The surface this binder covers on bacterial nucleoside 2-deoxyribosyltransferase is a patchwork of helices and loops, where aromatic side chains lie among charged ones and stretches of exposed backbone.

Target sequence: MKIYITAPFKDGDNKDEIEKICSIVRKSGFEEYCFVRDEKAFHNWHEMMQKAKEEIEKCDALLIEYDGPTHGRMIELGIAYSMNKKIIVITKQGTSIKDTVKGVADNIIEYKEFEDIIEPMSKLLSNWNVVLE

Starting minibinder, 73 residues: NEEEERRLNAIEAEFVRKLEALAAAGASDEELEREAFAFDAEEAEGIPEWPLRRKLFGRLMRQLREIIRKKNQ

Modelled complex:
């Protein structure tokens, strides 16, 4: 099971947060792709979004960190939903999530610390492997 | 770190000089955007660290937007 991770861009200033989310997804038993970490450069906005679409298509699920949602991350969410990918929303406890995001999410996982995500994510993987096998 | 900041500042300064000259020569917004992406892609070849590449990209796109704003004022 491979996950497309979409998280705040923050001009690379959130390296530690990005790497932690990626590590936790791996520790939960998934393979991960992270656009911000894994892509190098593009020649225009269209090429950038085309690559995102291609990589979402290769994944089984999309994980979105719901921290200050941007139009770009909402576009990625819409792409994954239209492709019938599993959608996992992770959010800091107490965050208000827009109703339309709740409407496309298969799972919403609240955390106080990122480590809180490991057990719920591992359970999702176990359930999905039983269904898909 | 301070060395990374000096490196980024030098790259950003060259970017600004190049794009401002193109704008003064009558480049369109689309032409300036194409040059900005090409400049970033060339610089990215020499930057293996993903956080540094993203920091540079963000700075260059902000400069592009400011250059376009000034040109269209």
């Amino acid at each position: 099971m491979k996950i497309y991770i979409t998280a705040p861009f923050k001009d690379g200033d959130n390296k530690d947060e990005i790497e932690k989310i990626c590590s936790i997804v791996r520790k939960s038993g998934f393979e991960e792709y992270c656009f911000v970490r894994d892509e190098k450069a593009f020649h225009n906005w269209h090429e950038m979004m085309q690559k995102a679409k291609e990589e979402i298509e290769k994944c089984d699920a999309l994980l979105i960190e719901y921290d200050g949602p941007t139009h770009g991350r909402m576009i990625e969410l819409g792409i994954a939903y239209s492709m019938n990918k599993k959608i996992i929303v992770i959010t800091k406890q107490g965050t208000s999530i827009k109703d339309t995001v709740k409407g496309v999410a298969d799972n919403i996982i609240e955390y106080k610390e990122f480590e809180d995500i490991i057990e719920p994510m591992s359970k999702l993987l176990s359930n999905w492997n039983v269904v898909l096998e | 770190n301070e060395e990374e900041e000096r490196r980024l500042n030098a790259i950003e300064a060259e970017f600004v000089r190049k794009l401002e000259a193109l704008a003064a020569a009558g480049a369109s917004d689309e032409e300036l955007e194409r040059e900005a992406f090409a400049f970033d892609a060339e610089e990215a070849e020499g930057i293996p660290e993903w956080p540094l590449r993203r920091k540079l990209f963000g700075r260059l796109m902000r400069q592009l937007r400011e250059i376009i704003r000034k040109k269209n004022q």

Every structure and binding outcome here came from computation, and none was measured. Each trial made several swaps in the parent, the best design up to that point.

Trial 1 made E33T/A44E/R53V. In the binder's second helix, Glu33 hydrogen-bonded to target Trp45 and Ala44 rested against target Lys40. Arg53, in the third helix, touched that lysine and bonded to the backbone of target Glu39. The variant was predicted to be a far weaker binder than the parent. Glu44 found backbone hydrogen bonds, but Thr33 and Val53 only grazed the target, and binder Glu45 and Arg54 lost their bonds to target Lys40. The losses probably outweighed the gain.

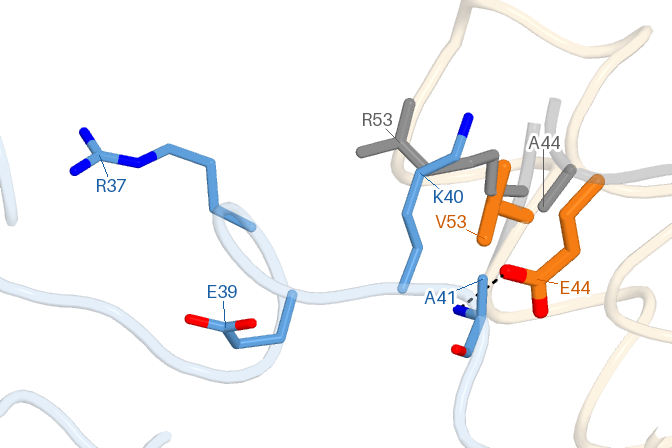
A44E and R53V near target Glu39, Lys40 and Ala41, with old side chains gray, new ones orange and target residues blue. Each close-up shows one of several predicted models, with close polar atoms joined by dashes; the text follows the consensus of the predictions, so the two can differ.

Trial 2 tried A41R/E45D/P51S. Binder Ala41 skimmed the target's Ala41–His43 loop, Glu45 formed a salt bridge with target Lys40, and Pro51 leaned on target Lys15. The prediction was that these swaps strengthened binding, and the variant became the parent. Arg41 lay along the loop and hydrogen-bonded to the backbone of target Phe42, Ser51 kept the proline's contact, and Asp45 lost the bridge. Binder Glu49 also paired with target Lys15, and Trp50 reached target Phe9. The wider coverage may explain the gain, though no single swap can claim it.

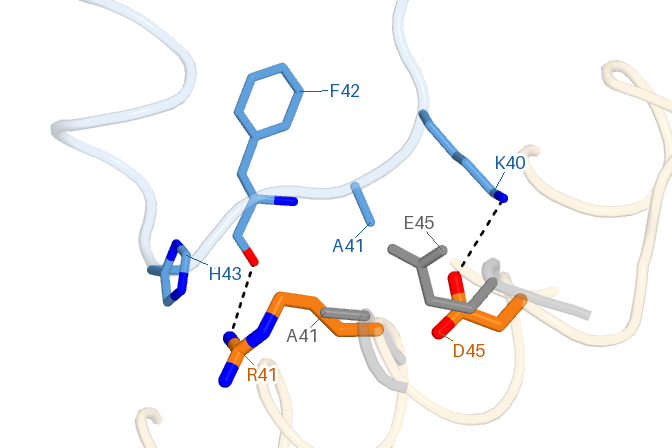
A41R and E45D beside target Lys40 through His43.

Trial 3 was N9S/E49D/K55R. Asn9, in the first helix, had no lasting contact, loop residue Glu49 paired with target Lys15, and Lys55 brushed target Phe9, Asp11 and Asp13. Predicted binding stayed about level, so the parent remained. Asp49 preserved the salt bridge and Arg55 settled against target Asp11, as might be expected of swaps that conserve charge.

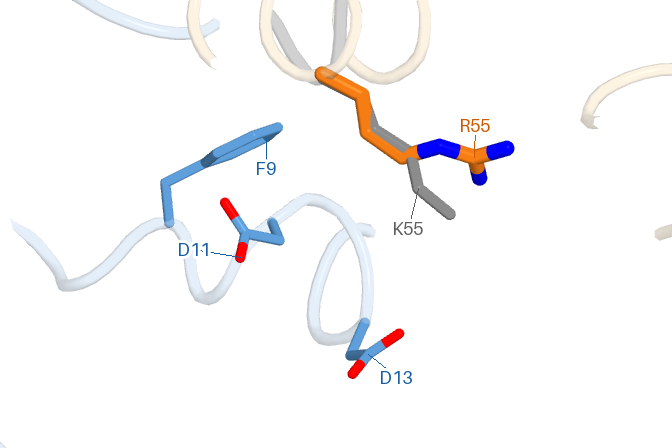
K55R near target Phe9, Asp11 and Asp13.

Trial 4 introduced E35Q/R41I/R54W. Glu35 was off the interface, Arg41 held the target loop, and Arg54 touched target Phe9 and Val36 while bonding to the backbone of Val36 and Glu39. The swaps had little effect on modelled binding and were set aside. Trp54 kept those bonds and spread onto target Phe42 and Met48, while Ile41 lacked arginine's hydrogen bond. Gain and loss may have cancelled.

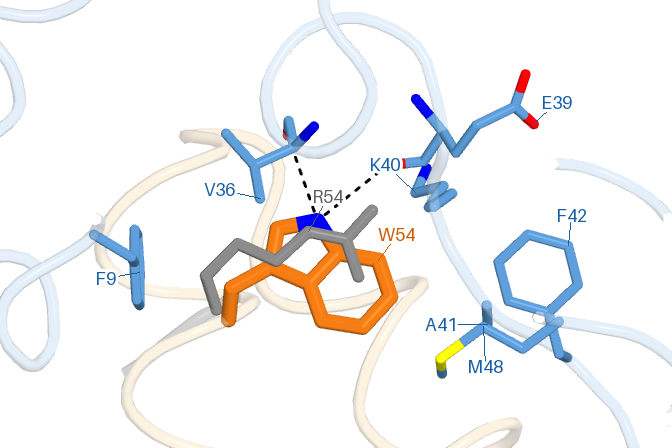
R54W among target Phe9, Val36, Phe42 and Met48.

Trial 5 made D45W/W50I/F57Y. Asp45 had no stable partner. Trp50 nestled among target Phe9, Lys15, Ile18, Val36 and Arg37 and hydrogen-bonded to Glu19, while Phe57 lay against target Trp45 and Met48. This variant was computed to be a much weaker binder. It could not be placed reliably on the target, so the loss of the broad tryptophan ring is only a suspect.

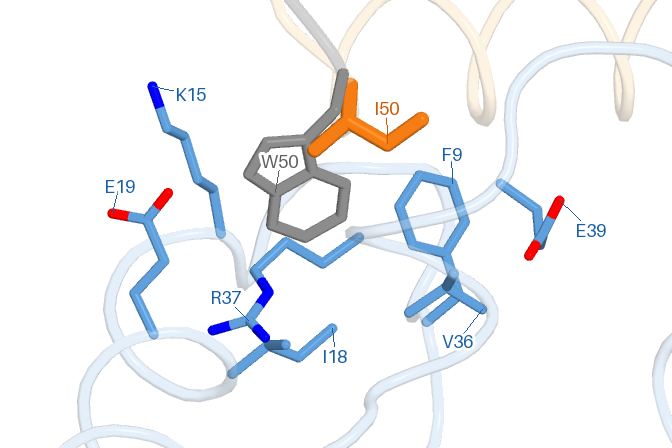
W50I laid onto the parent's pose, near target Ile18, Glu19 and Val36.

Trial 6 combined F37M/E49Q/F57W. Phe37 covered target His43, Asn44 and Trp45, Phe57 shared that tryptophan, and Glu49 paired with target Lys15. The swaps were expected to weaken binding sharply. Again no trustworthy pose emerged, though altering both rings around target Trp45 could have spoiled the fit.

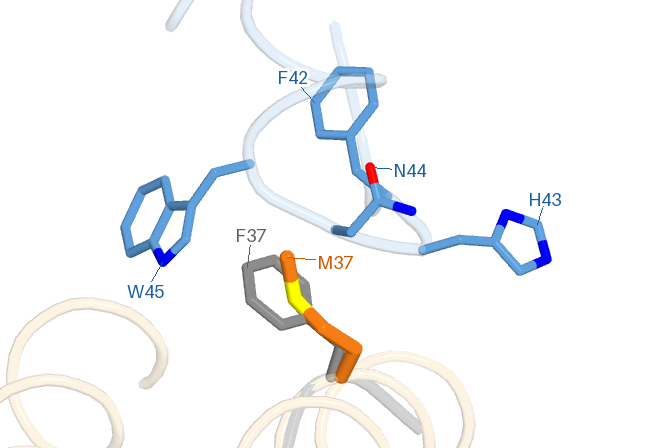
F37M laid onto the parent's pose, beside target Phe42 through Trp45.

Trial 7, D45A/W50F/R54Q, changed the unpartnered Asp45 along with Trp50 and Arg54, which both touched target Phe9 and Val36. Relative to the parent, predicted binding deteriorated badly. Phe50 lost target Phe9 and the bond to Glu19, as phenylalanine has no ring NH to donate. Gln54 made no bonds to the target backbone, and binder Glu49 lost its salt bridge. The remaining packing apparently could not compensate.

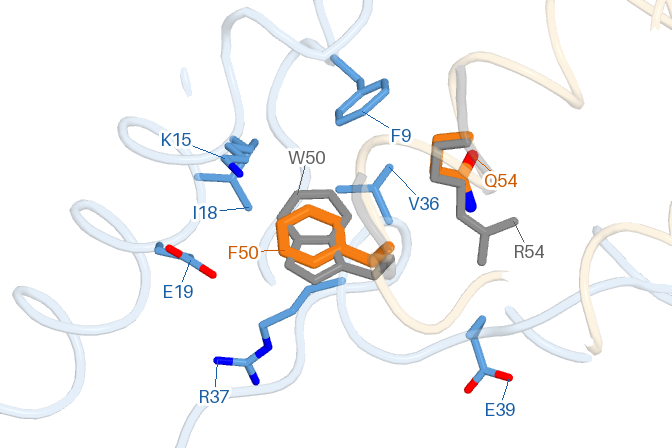
W50F and R54Q with target Phe9, Glu19, Val36 and Glu39.

Trial 8 was A44L/R53N/F57W. Ala44 grazed target Ala41, Arg53 rested on target Lys40, and Phe57 met target Trp45 and Met48. Once introduced, the swaps greatly impaired modelled binding. Asn53 let go of the target, while Leu44 and Trp57 kept the same neighbours. Lost reach at 53 or extra bulk at 57 could be responsible.

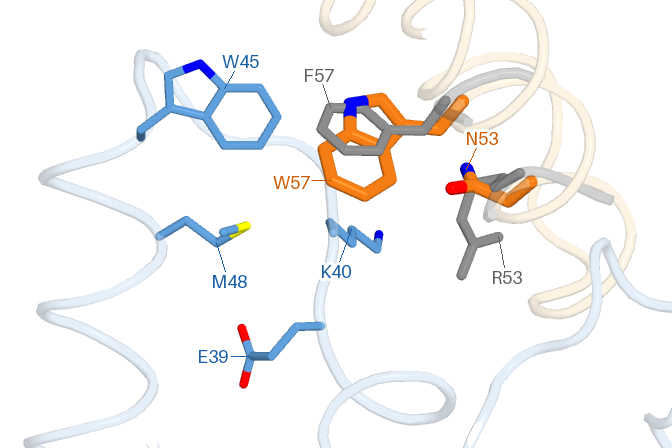
F57W and R53N near target Lys40, Trp45 and Met48.

Trial 9 tried F37M/D45Q/S51E. Phe37 covered target His43 through Trp45, Asp45 was free, and Ser51 touched target Lys15. The result was a far weaker predicted binder. Met37 still reached its patch and Glu51 gained a salt bridge to target Lys15, but binder Glu33 and Arg41 lost their hydrogen bonds. A flexible methionine may support these neighbours less well than a rigid ring.

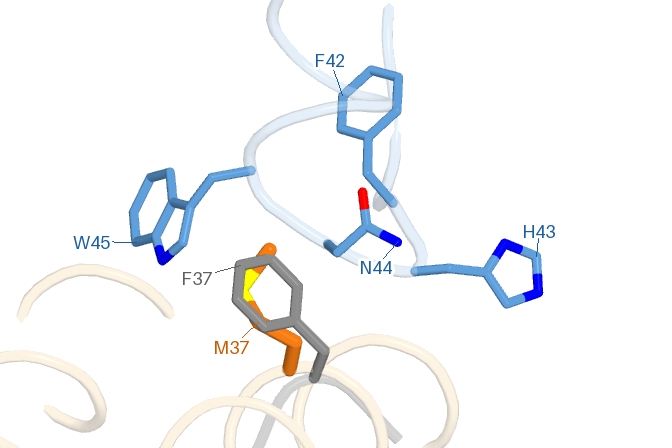
F37M against target Phe42 through Trp45.

Trial 10 made R41A/E49D/R62K. Arg41 lay along the target loop, while Glu49 and Arg62 formed salt bridges with target Lys15 and Asp11, respectively. The prediction left binding essentially unchanged, and the parent stayed. Asp49 kept its bridge, but the new alanine hardly reached the loop, Lys62 had no regular partner, and binder Glu33 lost its hydrogen bond. The contacts do not explain why this cost so little.

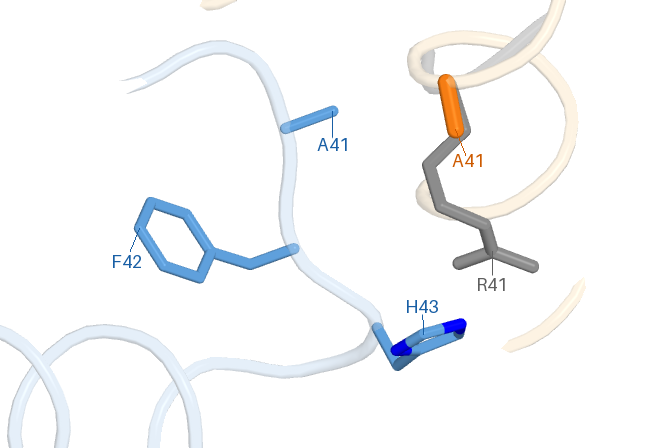
R41A opposite target Ala41, Phe42 and His43.

Trial 11 was E33D/D40N/R53K. Glu33 bonded to target Trp45, Asp40 skimmed target Ala41, and Arg53 leaned on target Lys40. Computed binding fell steeply. Asn40 remained marginal, Asp33 lost the hydrogen bond, and Lys53 lost contact. Both of the latter kept their charge, suggesting that length or shape mattered at one site or both.

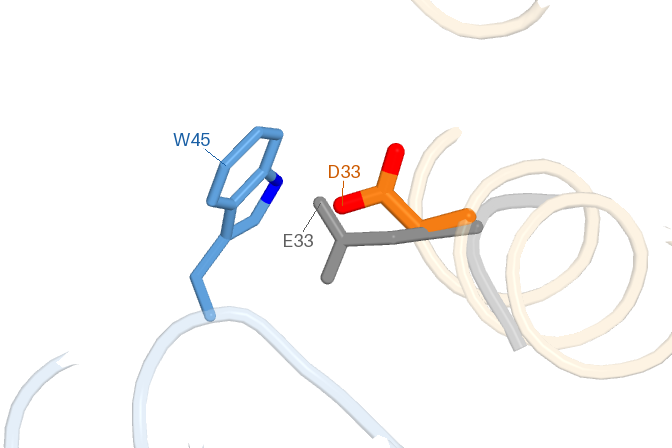
E33D beside target Trp45.

Trial 12 introduced R41M/K55M/F57Y. Arg41 bonded to the backbone of target Phe42, Lys55 hovered near target Asp11, and Phe57 pressed on target Trp45 and Met48. The swaps severely impaired predicted binding. Met55 gained contact with target Asp11 and Gly12, but Met41 lost the backbone bond and Tyr57 traded its packing for a hydrogen bond to target Trp45. Binder Glu33 and Glu49 also lost their polar links. A hydroxyl may be a poor match for the largely nonpolar patch that Phe57 covered.

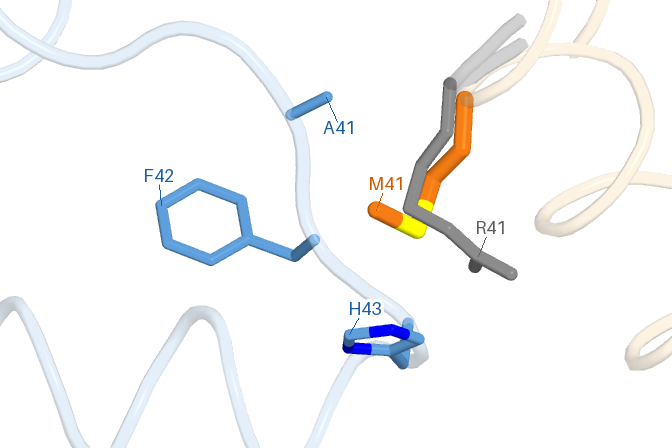
R41M alongside target Ala41, Phe42 and His43.

Trial 13 tried D40E/S51N/R62Q. Asp40 sat at the interface's edge, Ser51 touched target Lys15, and Arg62 paired with target Asp11. The variant was modelled as a weaker binder. Glu40 and Asn51 kept similar contacts, but the salt bridges from binder positions 49 and 62 both vanished. Since trial 10 tolerated losing the latter, the former or the combined loss seems the likelier cause.

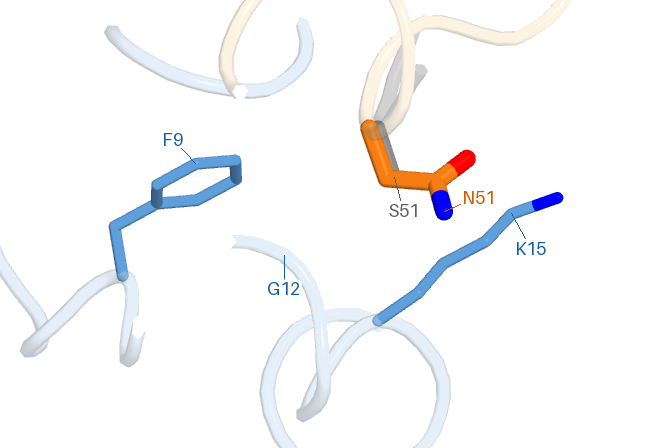
S51N near target Phe9, Gly12 and Lys15.

Trial 14 combined R41K/E42A/R54W. Arg41 held the target loop, Glu42 was off the interface, and Arg54 touched target Phe9 and Val36. Binding was expected to stay about the same, and the swaps were not kept. Trp54 again reached target Phe42 and Met48, while Lys41 lost its hold on that phenylalanine, possibly another even trade.

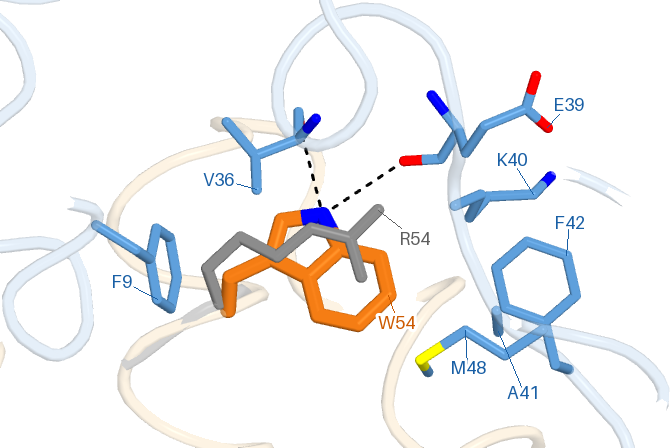
R54W with target Phe9, Val36, Phe42 and Met48.

Trial 15 made F37R/R41M/D45N. Phe37 and Arg41 together covered target Ala41 through Trp45, while Asp45 had no partner. Predicted binding deteriorated greatly. There was no dependable pose to inspect, but putting a charge where a nonpolar ring had packed was plausibly costly.

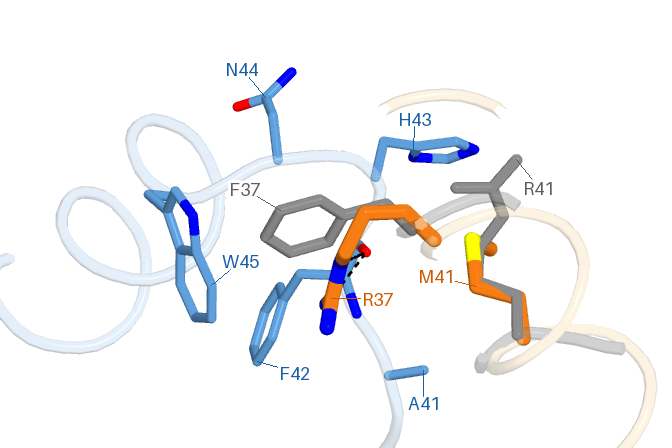
R41M and F37R laid onto the parent's pose, beside target Ala41 through Trp45.

Trial 16 was N9E/R41K/R54Y. Asn9 lay outside the interface, Arg41 bonded to the target backbone at Phe42, and Arg54 did so at Val36 and Glu39. These swaps impaired computed binding. Glu9 stayed uninvolved and Lys41 behaved as in trial 14. Tyr54 touched target Phe9 and Val36 without the backbone bonds that arginine and tryptophan both allowed, making it the likely culprit.

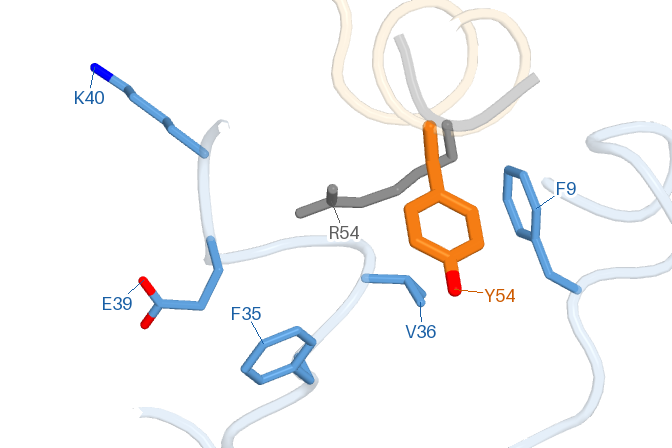
R54Y near target Phe9, Phe35, Val36 and Glu39.

Trial 17 introduced F39A/R54W/G58N. Neither Phe39 nor Gly58 consistently touched the target, while Arg54 met target Phe9, Val36 and Glu39. The variant was predicted to be a stronger binder and became the parent. Trp54 kept both backbone bonds and nestled among target Phe9, Phe35, Val36, Phe42 and Met48. Binder Phe37 also reached target Phe42, while Asn58 only brushed the target and Ala39 stayed clear. R54W had brought no net gain in trials 4 and 14, so keeping Arg41 may have helped, or the companion swaps may have let the ring seat differently.

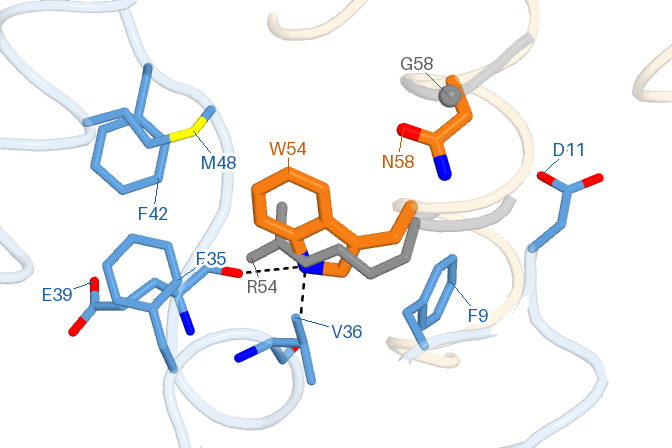
R54W and G58N among target Phe9, Asp11, Phe35, Phe42 and Met48.

That design was the best overall, carrying A41R/E45D/P51S from trial 2 and F39A/R54W/G58N from trial 17. In its modelled complex, Asp45 also formed a salt bridge with target Lys40.

Final sequence: NEEEERRLNAIEAEFVRKLEALAAAGASDEELEREAFAADREEADGIPEWSLRWKLFNRLMRQLREIIRKKNQ

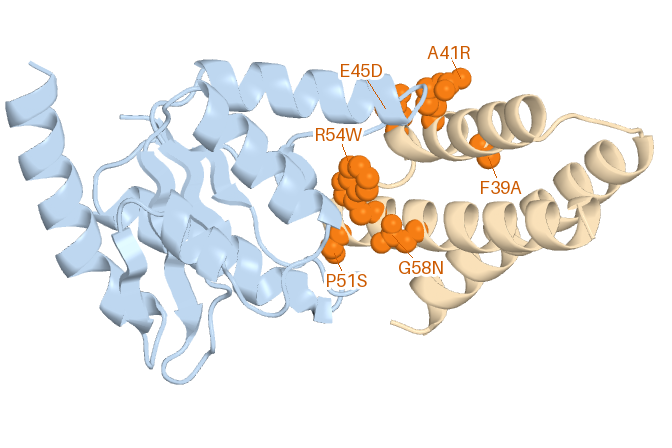
The final complex, with the target pale blue, the binder pale orange and side chains that differ from the start as orange spheres.

For this target, the predictions favor an aromatic core on the binder. That means phenylalanines at 37 and 57 around target Trp45, supported by Met61, and a tryptophan at 50 that both packs broadly and bonds to target Glu19. Position 54 did best when it packed while keeping hydrogen bonds to the backbone of target Val36 and Glu39, as arginine and the larger tryptophan did.

Around that core, they favor long charged side chains: Glu33 for target Trp45, Glu49 for target Lys15 (aspartate was tolerated), and Arg53 lying against target Lys40. Binder Arg41 and Arg62 added contacts but appeared more replaceable. Because swaps always came in groups, the warnings are inferences: avoid replacing the rings at 37, 50 and 57, shortening 33 or 53, or putting glutamine or tyrosine at 54.